The surface this binder covered lay on a thioredoxin domain-containing protein from sulfur-oxidizing symbionts. It took in a histidine-bearing helix near the start of the chain, the edge of a strand and the acidic tail. The binder was a small helical protein of 94 residues. Every structure and binding effect you will hear about was calculated, and none was measured.

Here is the target: MQTENNLPELDQYNFHHRISEMSGHTVVFFTSPDCGACRAARFALASLREKNGLRVYEVDAVMNPALTNEFGFFHLPSLYLYIDGDYHAQIQSEANPDSLAHAIETLTAMPAEEEP

And here is the starting binder: PEDYEQFDSPEFSEIFRLKKKAFQVAKRDLGVSPERVAEIRRRMNRKIAENPDYFLRILRSAESERDLLFRLARMVAEELGVDFEELKRALERR

Predicted starting complex, target first:
Amino acid sequence: MQTENNLPELDQYNFHHRISEMSGHTVVFFTSPDCGACRAARFALASLREKNGLRVYEVDAVMNPALTNEFGFFHLPSLYLYIDGDYHAQIQSEANPDSLAHAIETLTAMPAEEEP
Amino acid sequence: PEDYEQFDSPEFSEIFRLKKKAFQVAKRDLGVSPERVAEIRRRMNRKIAENPDYFLRILRSAESERDLLFRLARMVAEELGVDFEELKRALERR
């Protein structure tokens, strides 16, 4: 199996525990094998992880239906910002490093959104 | 820490998910500061790690997900120093 820009993964069994232990900024990236747009997002997130030290985890939306149902998104990729273990916002941005970094910076300055 | 793999299970996932919900409602609806939530969340995570069997017994004895939520919310309220009945009413609105 060949994969590009592998990101560390979370699953429906460890997500809530692991997120609750994280400090600082974490991006959670929902993806699937059949998501064409997800490749660009994965590459951009991997770039930010390598160059900026951004903590990023991906979740396979097909293999983790409990989380998919909990978050309730209808489109992939779906990206979420956590700050110090607390849900902060959904990230809506073009799938490139500069746009994602800008979106994260902007959201960080705003009040937290209500968790889905 | 490496010991956290014992919590990679459906049962602990449910415990941590419902505990999180209680903390979020306490912050949003009862005005608990984000700093206080983070402090007490770390304390409760430590308590769970120190006695996981106690929390599993709570989960396994609960009559429903809602019963489990309220049992965990009572613990959250005690640690935060907020009124449990107020937290419970806020959770019921969700």

Each mutant was built on the best design so far, which I'll call the incumbent, and compared with it. Changes were always made to the binder.

We begin with Val37→Ile/Ala38→Thr, which, judged against the starting design, conferred improved predicted binding. Both positions sat in the third helix. Val37 had grazed the target's Asp86, whereas isoleucine made no lasting contact, and the new threonine just reached the target's Asp84. The binder's Arg42 also gained a hydrogen bond to the target's Ser23. That may have helped, but neither change could be credited alone. This mutant became the incumbent.

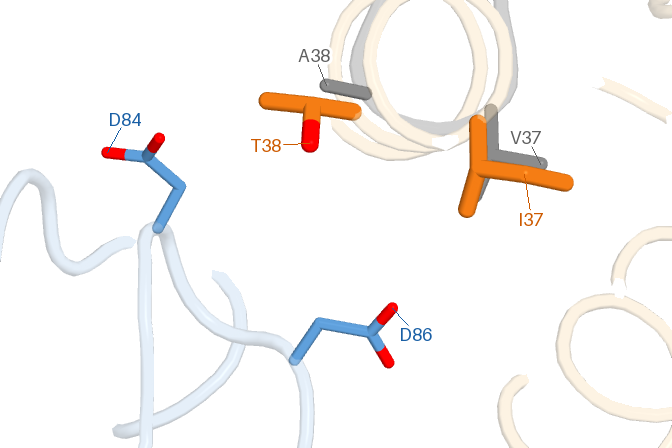
Val37→Ile/Ala38→Thr near the target's Asp84 and Asp86, with old side chains in gray, new ones in orange and target residues in blue. These views use one predicted model apiece and draw its polar contacts as dashes; the text follows the consensus of the predictions, so the two can differ.

Carrying Pro10→Trp/Arg41→Ser, the binder was expected to attach less firmly. Pro10, in the second helix, had rested on the target's Tyr13, while Arg41, in the third, had hydrogen-bonded to the target backbone at Ser20 and Asp84. The mutant docked differently, with tryptophan against the target's Pro65 and Ala66 and serine bonded to its Glu115. Those new contacts apparently did not compensate, and the incumbent stayed.

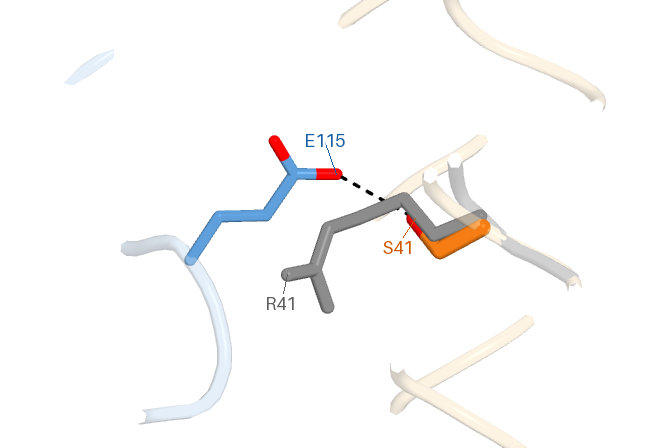
Arg41→Ser and the target's Glu115, with the old binder laid onto the new pose.

Predicted binding strength for Pro10→Ile/Ser13→Ile seemed far lower than for the incumbent. Both original residues had leaned on the target's Tyr13, and Ser13 had also hydrogen-bonded to the backbone of its Gln12. Isoleucine is bulkier and has no hydroxyl to offer, although with no reliable placement for the mutant, that explanation remained a guess.

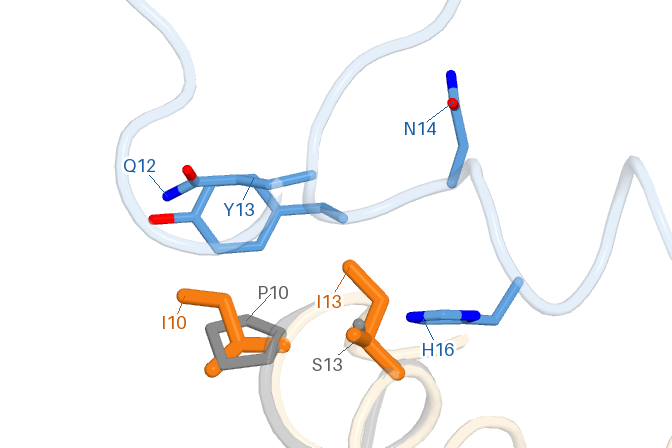
Pro10→Ile/Ser13→Ile laid onto the incumbent's pose, beside the target's Gln12, Tyr13, Asn14 and His16.

After Tyr4→Phe/Asp8→Pro, modelled binding was greatly reduced. Tyr4, in the first helix, had lain against the target's His17 and Glu21; phenylalanine lay against its Arg18. Asp8, in the following loop, had formed a salt bridge with that arginine, whereas proline only brushed the target's Tyr13. The binder shifted, gaining contacts near its N-terminus but losing some along its second helix. Removing the charge was a plausible cause, though this pair could not establish it.

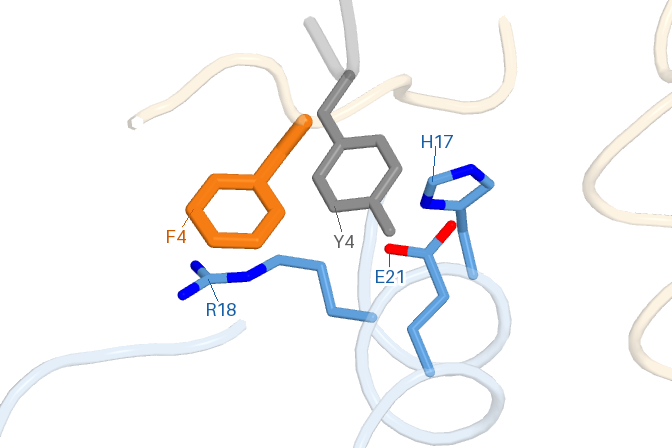
Tyr4→Phe with the target's His17, Arg18 and Glu21.

For Tyr4→Ser/Glu14→Val, the computed verdict was an improvement. Serine gave up the tyrosine's packing and only skimmed the target's His17 and Arg18. Position 14, in the binder's second helix, had no sustained contact as either glutamate or valine. The contacts therefore did not explain the gain, but they suggested that a ring at position 4 was dispensable. Both changes were carried forward.

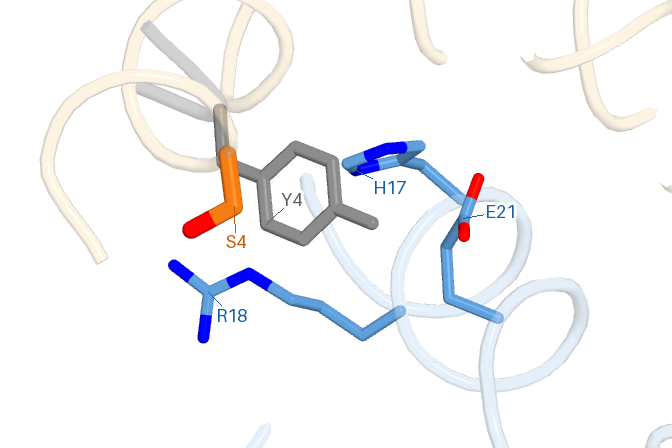
Tyr4→Ser with the target's His17, Arg18 and Glu21.

There was reason to expect that Ser13→Pro/Arg17→Glu made binding much weaker. Ser13 had supplied the hydrogen bond to the target's Gln12, and Arg17 had rested on its His16. No trustworthy pose emerged. Proline can disrupt a helix, and glutamate would bring negative charge near the target's Glu70, so either could have been responsible.

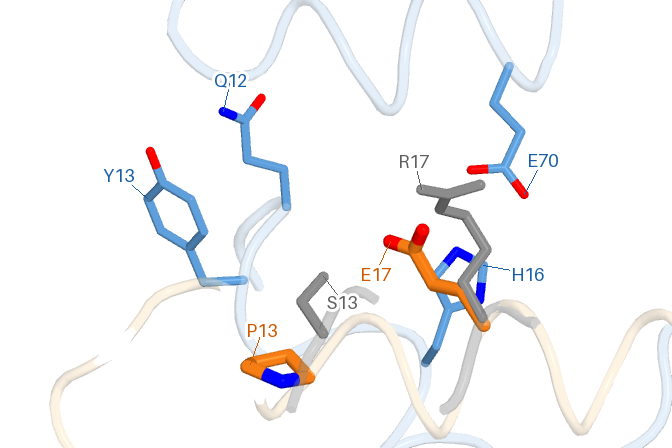
Ser13→Pro/Arg17→Glu laid onto the incumbent's pose, with the target's Gln12, Tyr13, His16 and Glu70.

Set against the incumbent, Lys20→Arg conferred diminished binding in the prediction. From the second helix, the lysine had formed salt bridges with the target's Glu70 and Glu115. Arginine kept the bridge to Glu115, hydrogen-bonded to the target's His16 and reached its Ile19 and Ser20, but let go of Glu70. Positive charge alone seemed insufficient here; the compact tip of lysine may have fitted better between the acids.

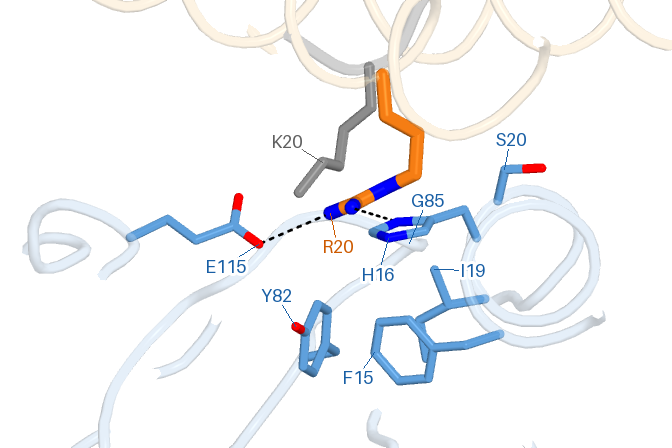
Lys20→Arg among target residues including His16, Ile19, Ser20 and Glu115.

With Pro10→Tyr, the binder was predicted to hold on far less firmly. The proline had nestled against the target's Tyr13, and without it the binder could not be placed with confidence. Since this change came alone, it showed that position 10 mattered. Perhaps a large side chain did not fit, or perhaps proline helped set the start of the helix.

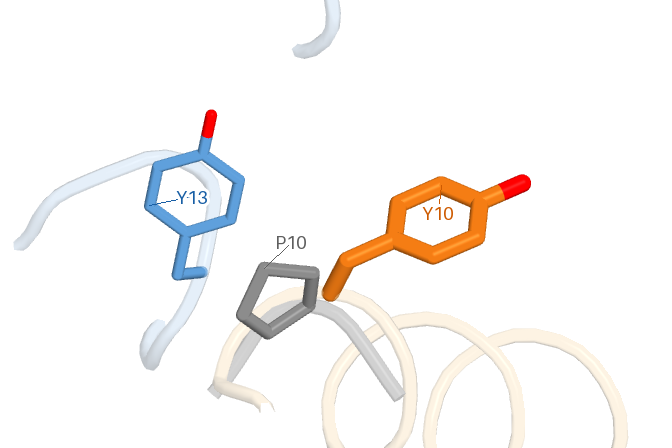
Pro10→Tyr laid onto the incumbent's pose, next to the target's Tyr13.

The computed strength of binding for Phe16→Leu fell well below the incumbent's. Phe16, in the second helix, had lain against the target's His16 and His17, and the mutant yielded no dependable pose. Leucine is also hydrophobic, so I would infer that the histidines called for the size or flat face of an aromatic ring.

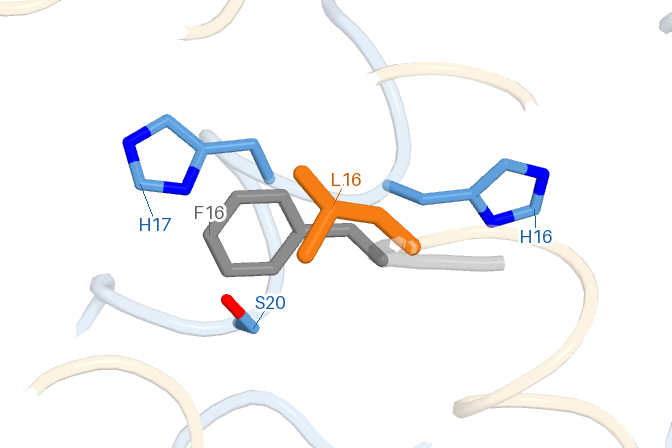
Phe16→Leu with the target's His16, His17 and Ser20.

Following Phe7→His/Arg94→Tyr, predicted binding dropped sharply. Position 7, in the first helix, touched the target's His17 with either ring. At the binder's C-terminus, however, tyrosine made no stable contact where arginine had paired with the target's Glu114. The binder's Asp8 also lost its salt bridge to the target's Arg18, and its Lys20 lost the one to Glu70. These lost charge pairs could account for the result, though the blame could not be divided between the changes.

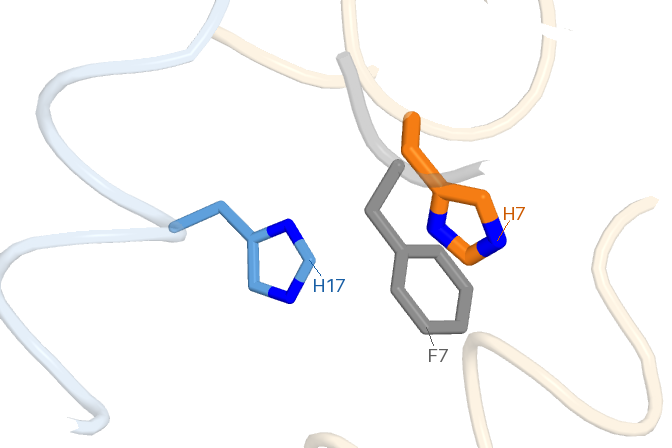
Phe7→His beside the target's His17.

Lys20→Arg/Asn45→Val amounted to a large predicted setback. Arginine again held the target's Glu115 and missed its Glu70. Asn45, in the third helix, had hydrogen-bonded to the target's Ser20 and Glu21, whereas valine could only lean on Glu21. The bond from the binder's Arg42 to the target's Ser23 disappeared too. The loss exceeded that with arginine alone, suggesting that the asparagine's polar group contributed.

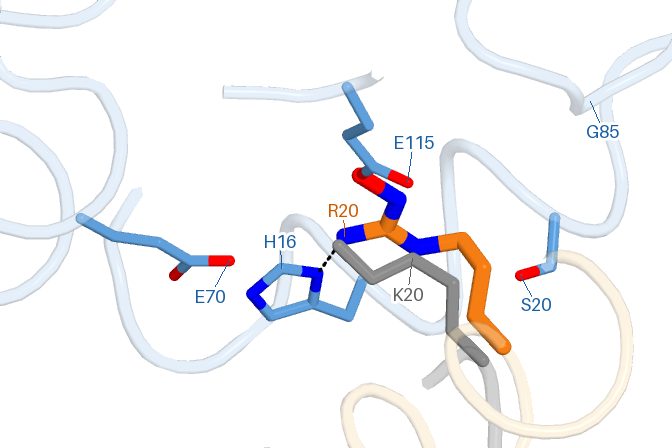
Lys20→Arg with the target's His16, Ser20, Glu70, Gly85 and Glu115.

The calculations gave reason to think Pro10→Trp/Arg41→Tyr would weaken binding greatly. Besides removing the proline from the target's Tyr13, this took away an arginine that bonded to the target backbone at Ser20 and Asp84 and paired with Asp86. Tyrosine could not reproduce that charged network. But no convincing pose was found, and a large ring at position 10 might have done the damage by itself.

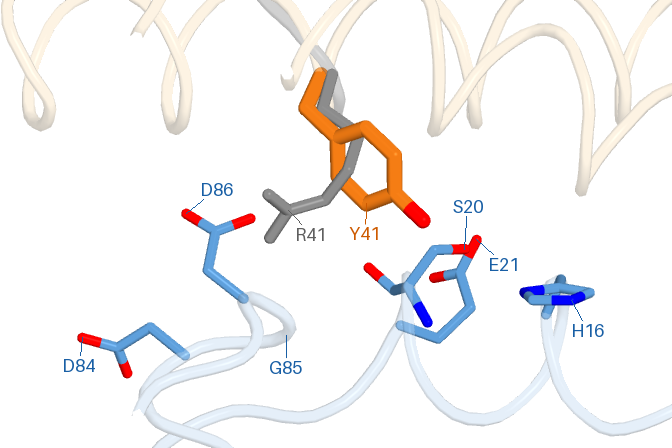
Arg41→Tyr laid onto the incumbent's pose, among target residues including Ser20, Asp84, Gly85 and Asp86.

Compared with the incumbent, Lys20→Tyr/Arg41→Lys gave diminished modelled binding. Tyrosine found a hydrogen bond to the backbone of the target's Tyr87 but gave up the salt bridges to its Glu70 and Glu115. Lysine at 41 kept the bridge to the target's Asp86, yet lost the backbone bonds that arginine's broad guanidinium group had made. Either loss may have counted, and the mutant was set aside.

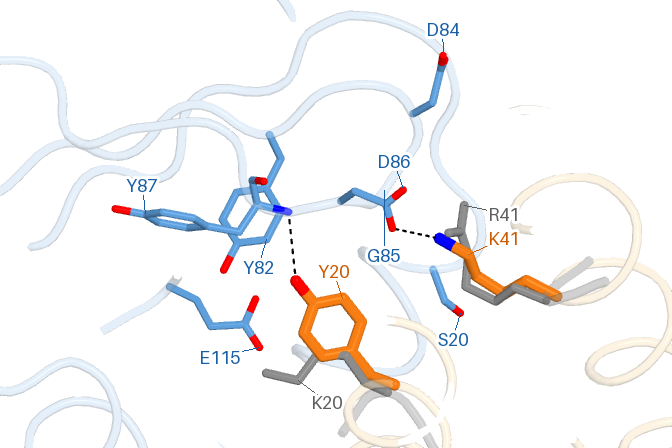
Lys20→Tyr/Arg41→Lys with target residues including Ser20, Asp86, Tyr87 and Glu115.

Bearing Gln24→Arg/Asn45→Phe, the binder was expected to attach much less firmly. Gln24, in the second helix, had only grazed the target's Glu115, while Asn45 had been bonded to its Ser20 and Glu21. The mutant's position was too uncertain to read contacts from. Phenylalanine, like valine, lacks a hydrogen-bonding side chain, which made position 45 a suspect without clearing position 24.

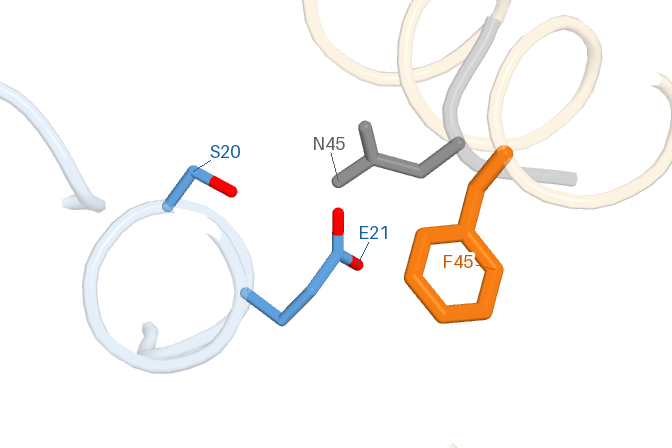
Asn45→Phe with the target's Ser20 and Glu21.

For Arg28→Phe, predicted binding strength came out far higher than for the incumbent. The arginine, late in the second helix, had formed a salt bridge with the target's Glu114. Phenylalanine instead lay along the tail, against Ala112, Glu113 and Glu114. An exposed salt bridge competes with water and can be worth little, so broader packing probably explained the gain, which came even though the binder's Asp29 now sat near the like-charged Glu114. This became the incumbent.

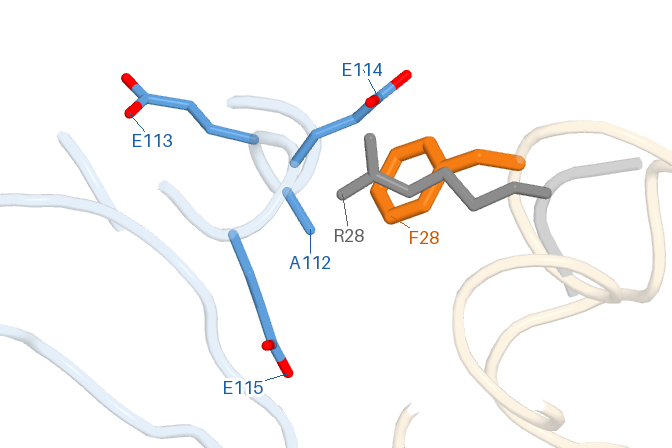
Arg28→Phe against the target's Ala112, Glu113, Glu114 and Glu115.

With Phe28→Arg/Ile37→Val, computed binding was heavily reduced. Arginine recovered its salt bridge to the target's Glu114 but surrendered the contacts with Ala112 and Glu113, and the binder's Gln24 came away from the target's Glu115. Valine lost the faint touch that isoleucine by then made on the target's Asp86. Given the previous mutant, removing the ring was the likelier cause.

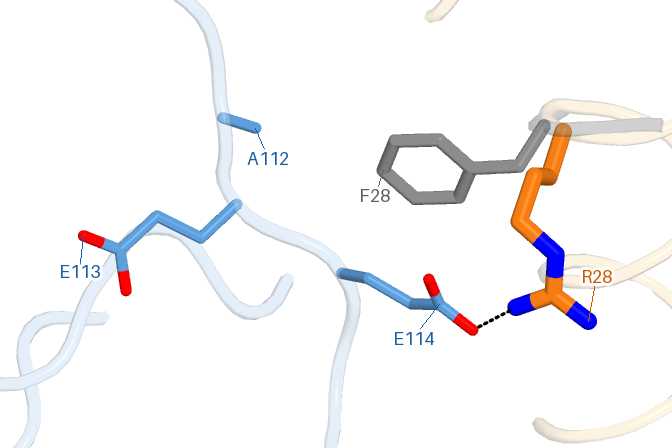
Phe28→Arg with the target's Ala112, Glu113 and Glu114.

The summary for Asp8→Leu was a major predicted setback. Leucine still rested on the target's Asn14, as aspartate had, but could not form the salt bridge with its Arg18. A new hydrogen bond from the binder's Lys20 to the target's His16 did not rescue it. Together with the earlier proline at this position, the result pointed to a need for negative charge.

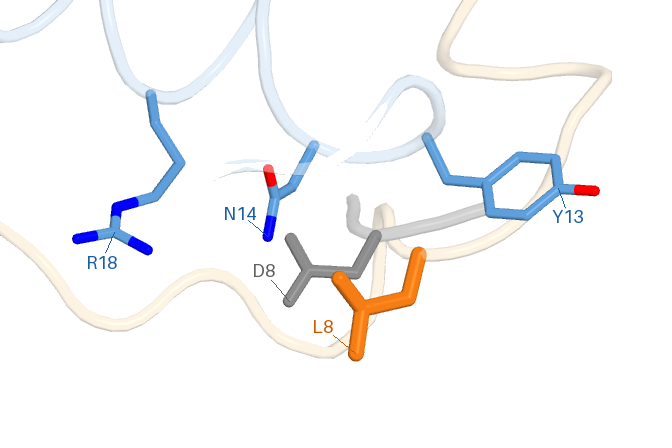
Asp8→Leu with the target's Tyr13, Asn14 and Arg18.

We could expect Phe7→Leu to leave binding about as strong as before. Leucine covered the target's His17 as phenylalanine had, and the binder's Asp8 gained a hydrogen bond to that histidine. Unlike position 16, this site seemed content with a nonaromatic hydrophobic side chain. With no clear advantage to leucine, the incumbent stayed.

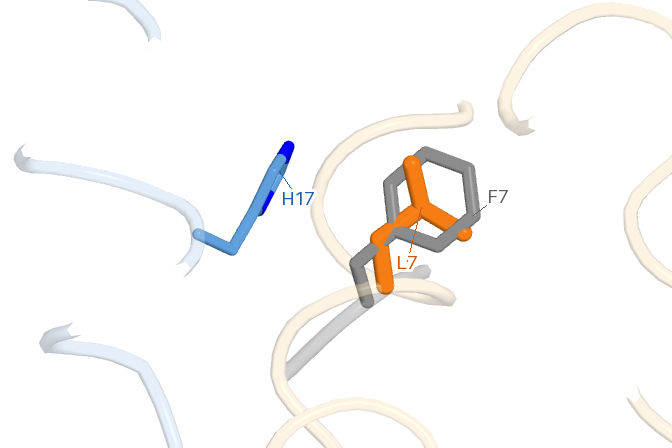
Phe7→Leu beside the target's His17.

The best design overall thus carried Tyr4→Ser/Glu14→Val/Arg28→Phe/Val37→Ile/Ala38→Thr. It was predicted to bind far better than the start, with a confidently modelled interface.

Its sequence was: PEDSEQFDSPEFSVIFRLKKKAFQVAKFDLGVSPERITEIRRRMNRKIAENPDYFLRILRSAESERDLLFRLARMVAEELGVDFEELKRALERR

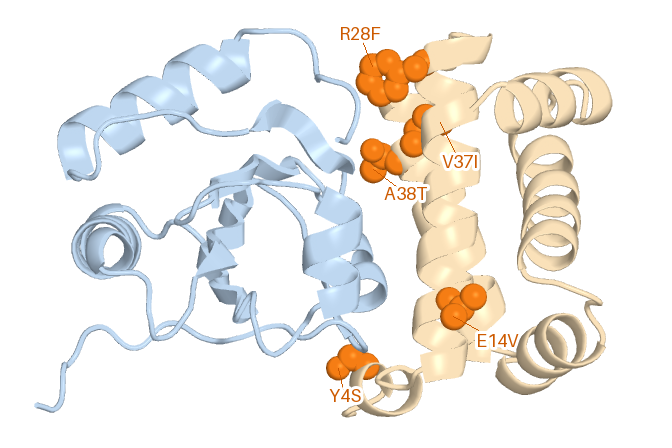
The final complex, with the target in pale blue, the binder in pale orange and the side chains that differ from the start as orange spheres.

So what did this target want? The predictions favored shape-matched packing at several binder positions: proline at 10 against the target's Tyr13, phenylalanine at 16 against its His16 and His17, and phenylalanine at 28 along its tail. At position 7, phenylalanine or leucine served, and position 4 could be small.

They also favored particular charges, with aspartate at 8 facing the target's Arg18 and lysine at 20 between its Glu70 and Glu115. On evidence from paired changes only, they supported keeping the binder's Arg41 for the target's Asp86 and nearby backbone, its Asn45 for the target's Ser20 and Glu21, and its Ser13, Arg17 and Arg94.

The things to avoid, by these predictions, were bulky replacements for the proline, leucine at 16, uncharged residues at 8 and the assumption that lysine and arginine are interchangeable. Nor did every acid on the target call for a positive partner: along the tail, an aromatic ring was favored over a salt bridge.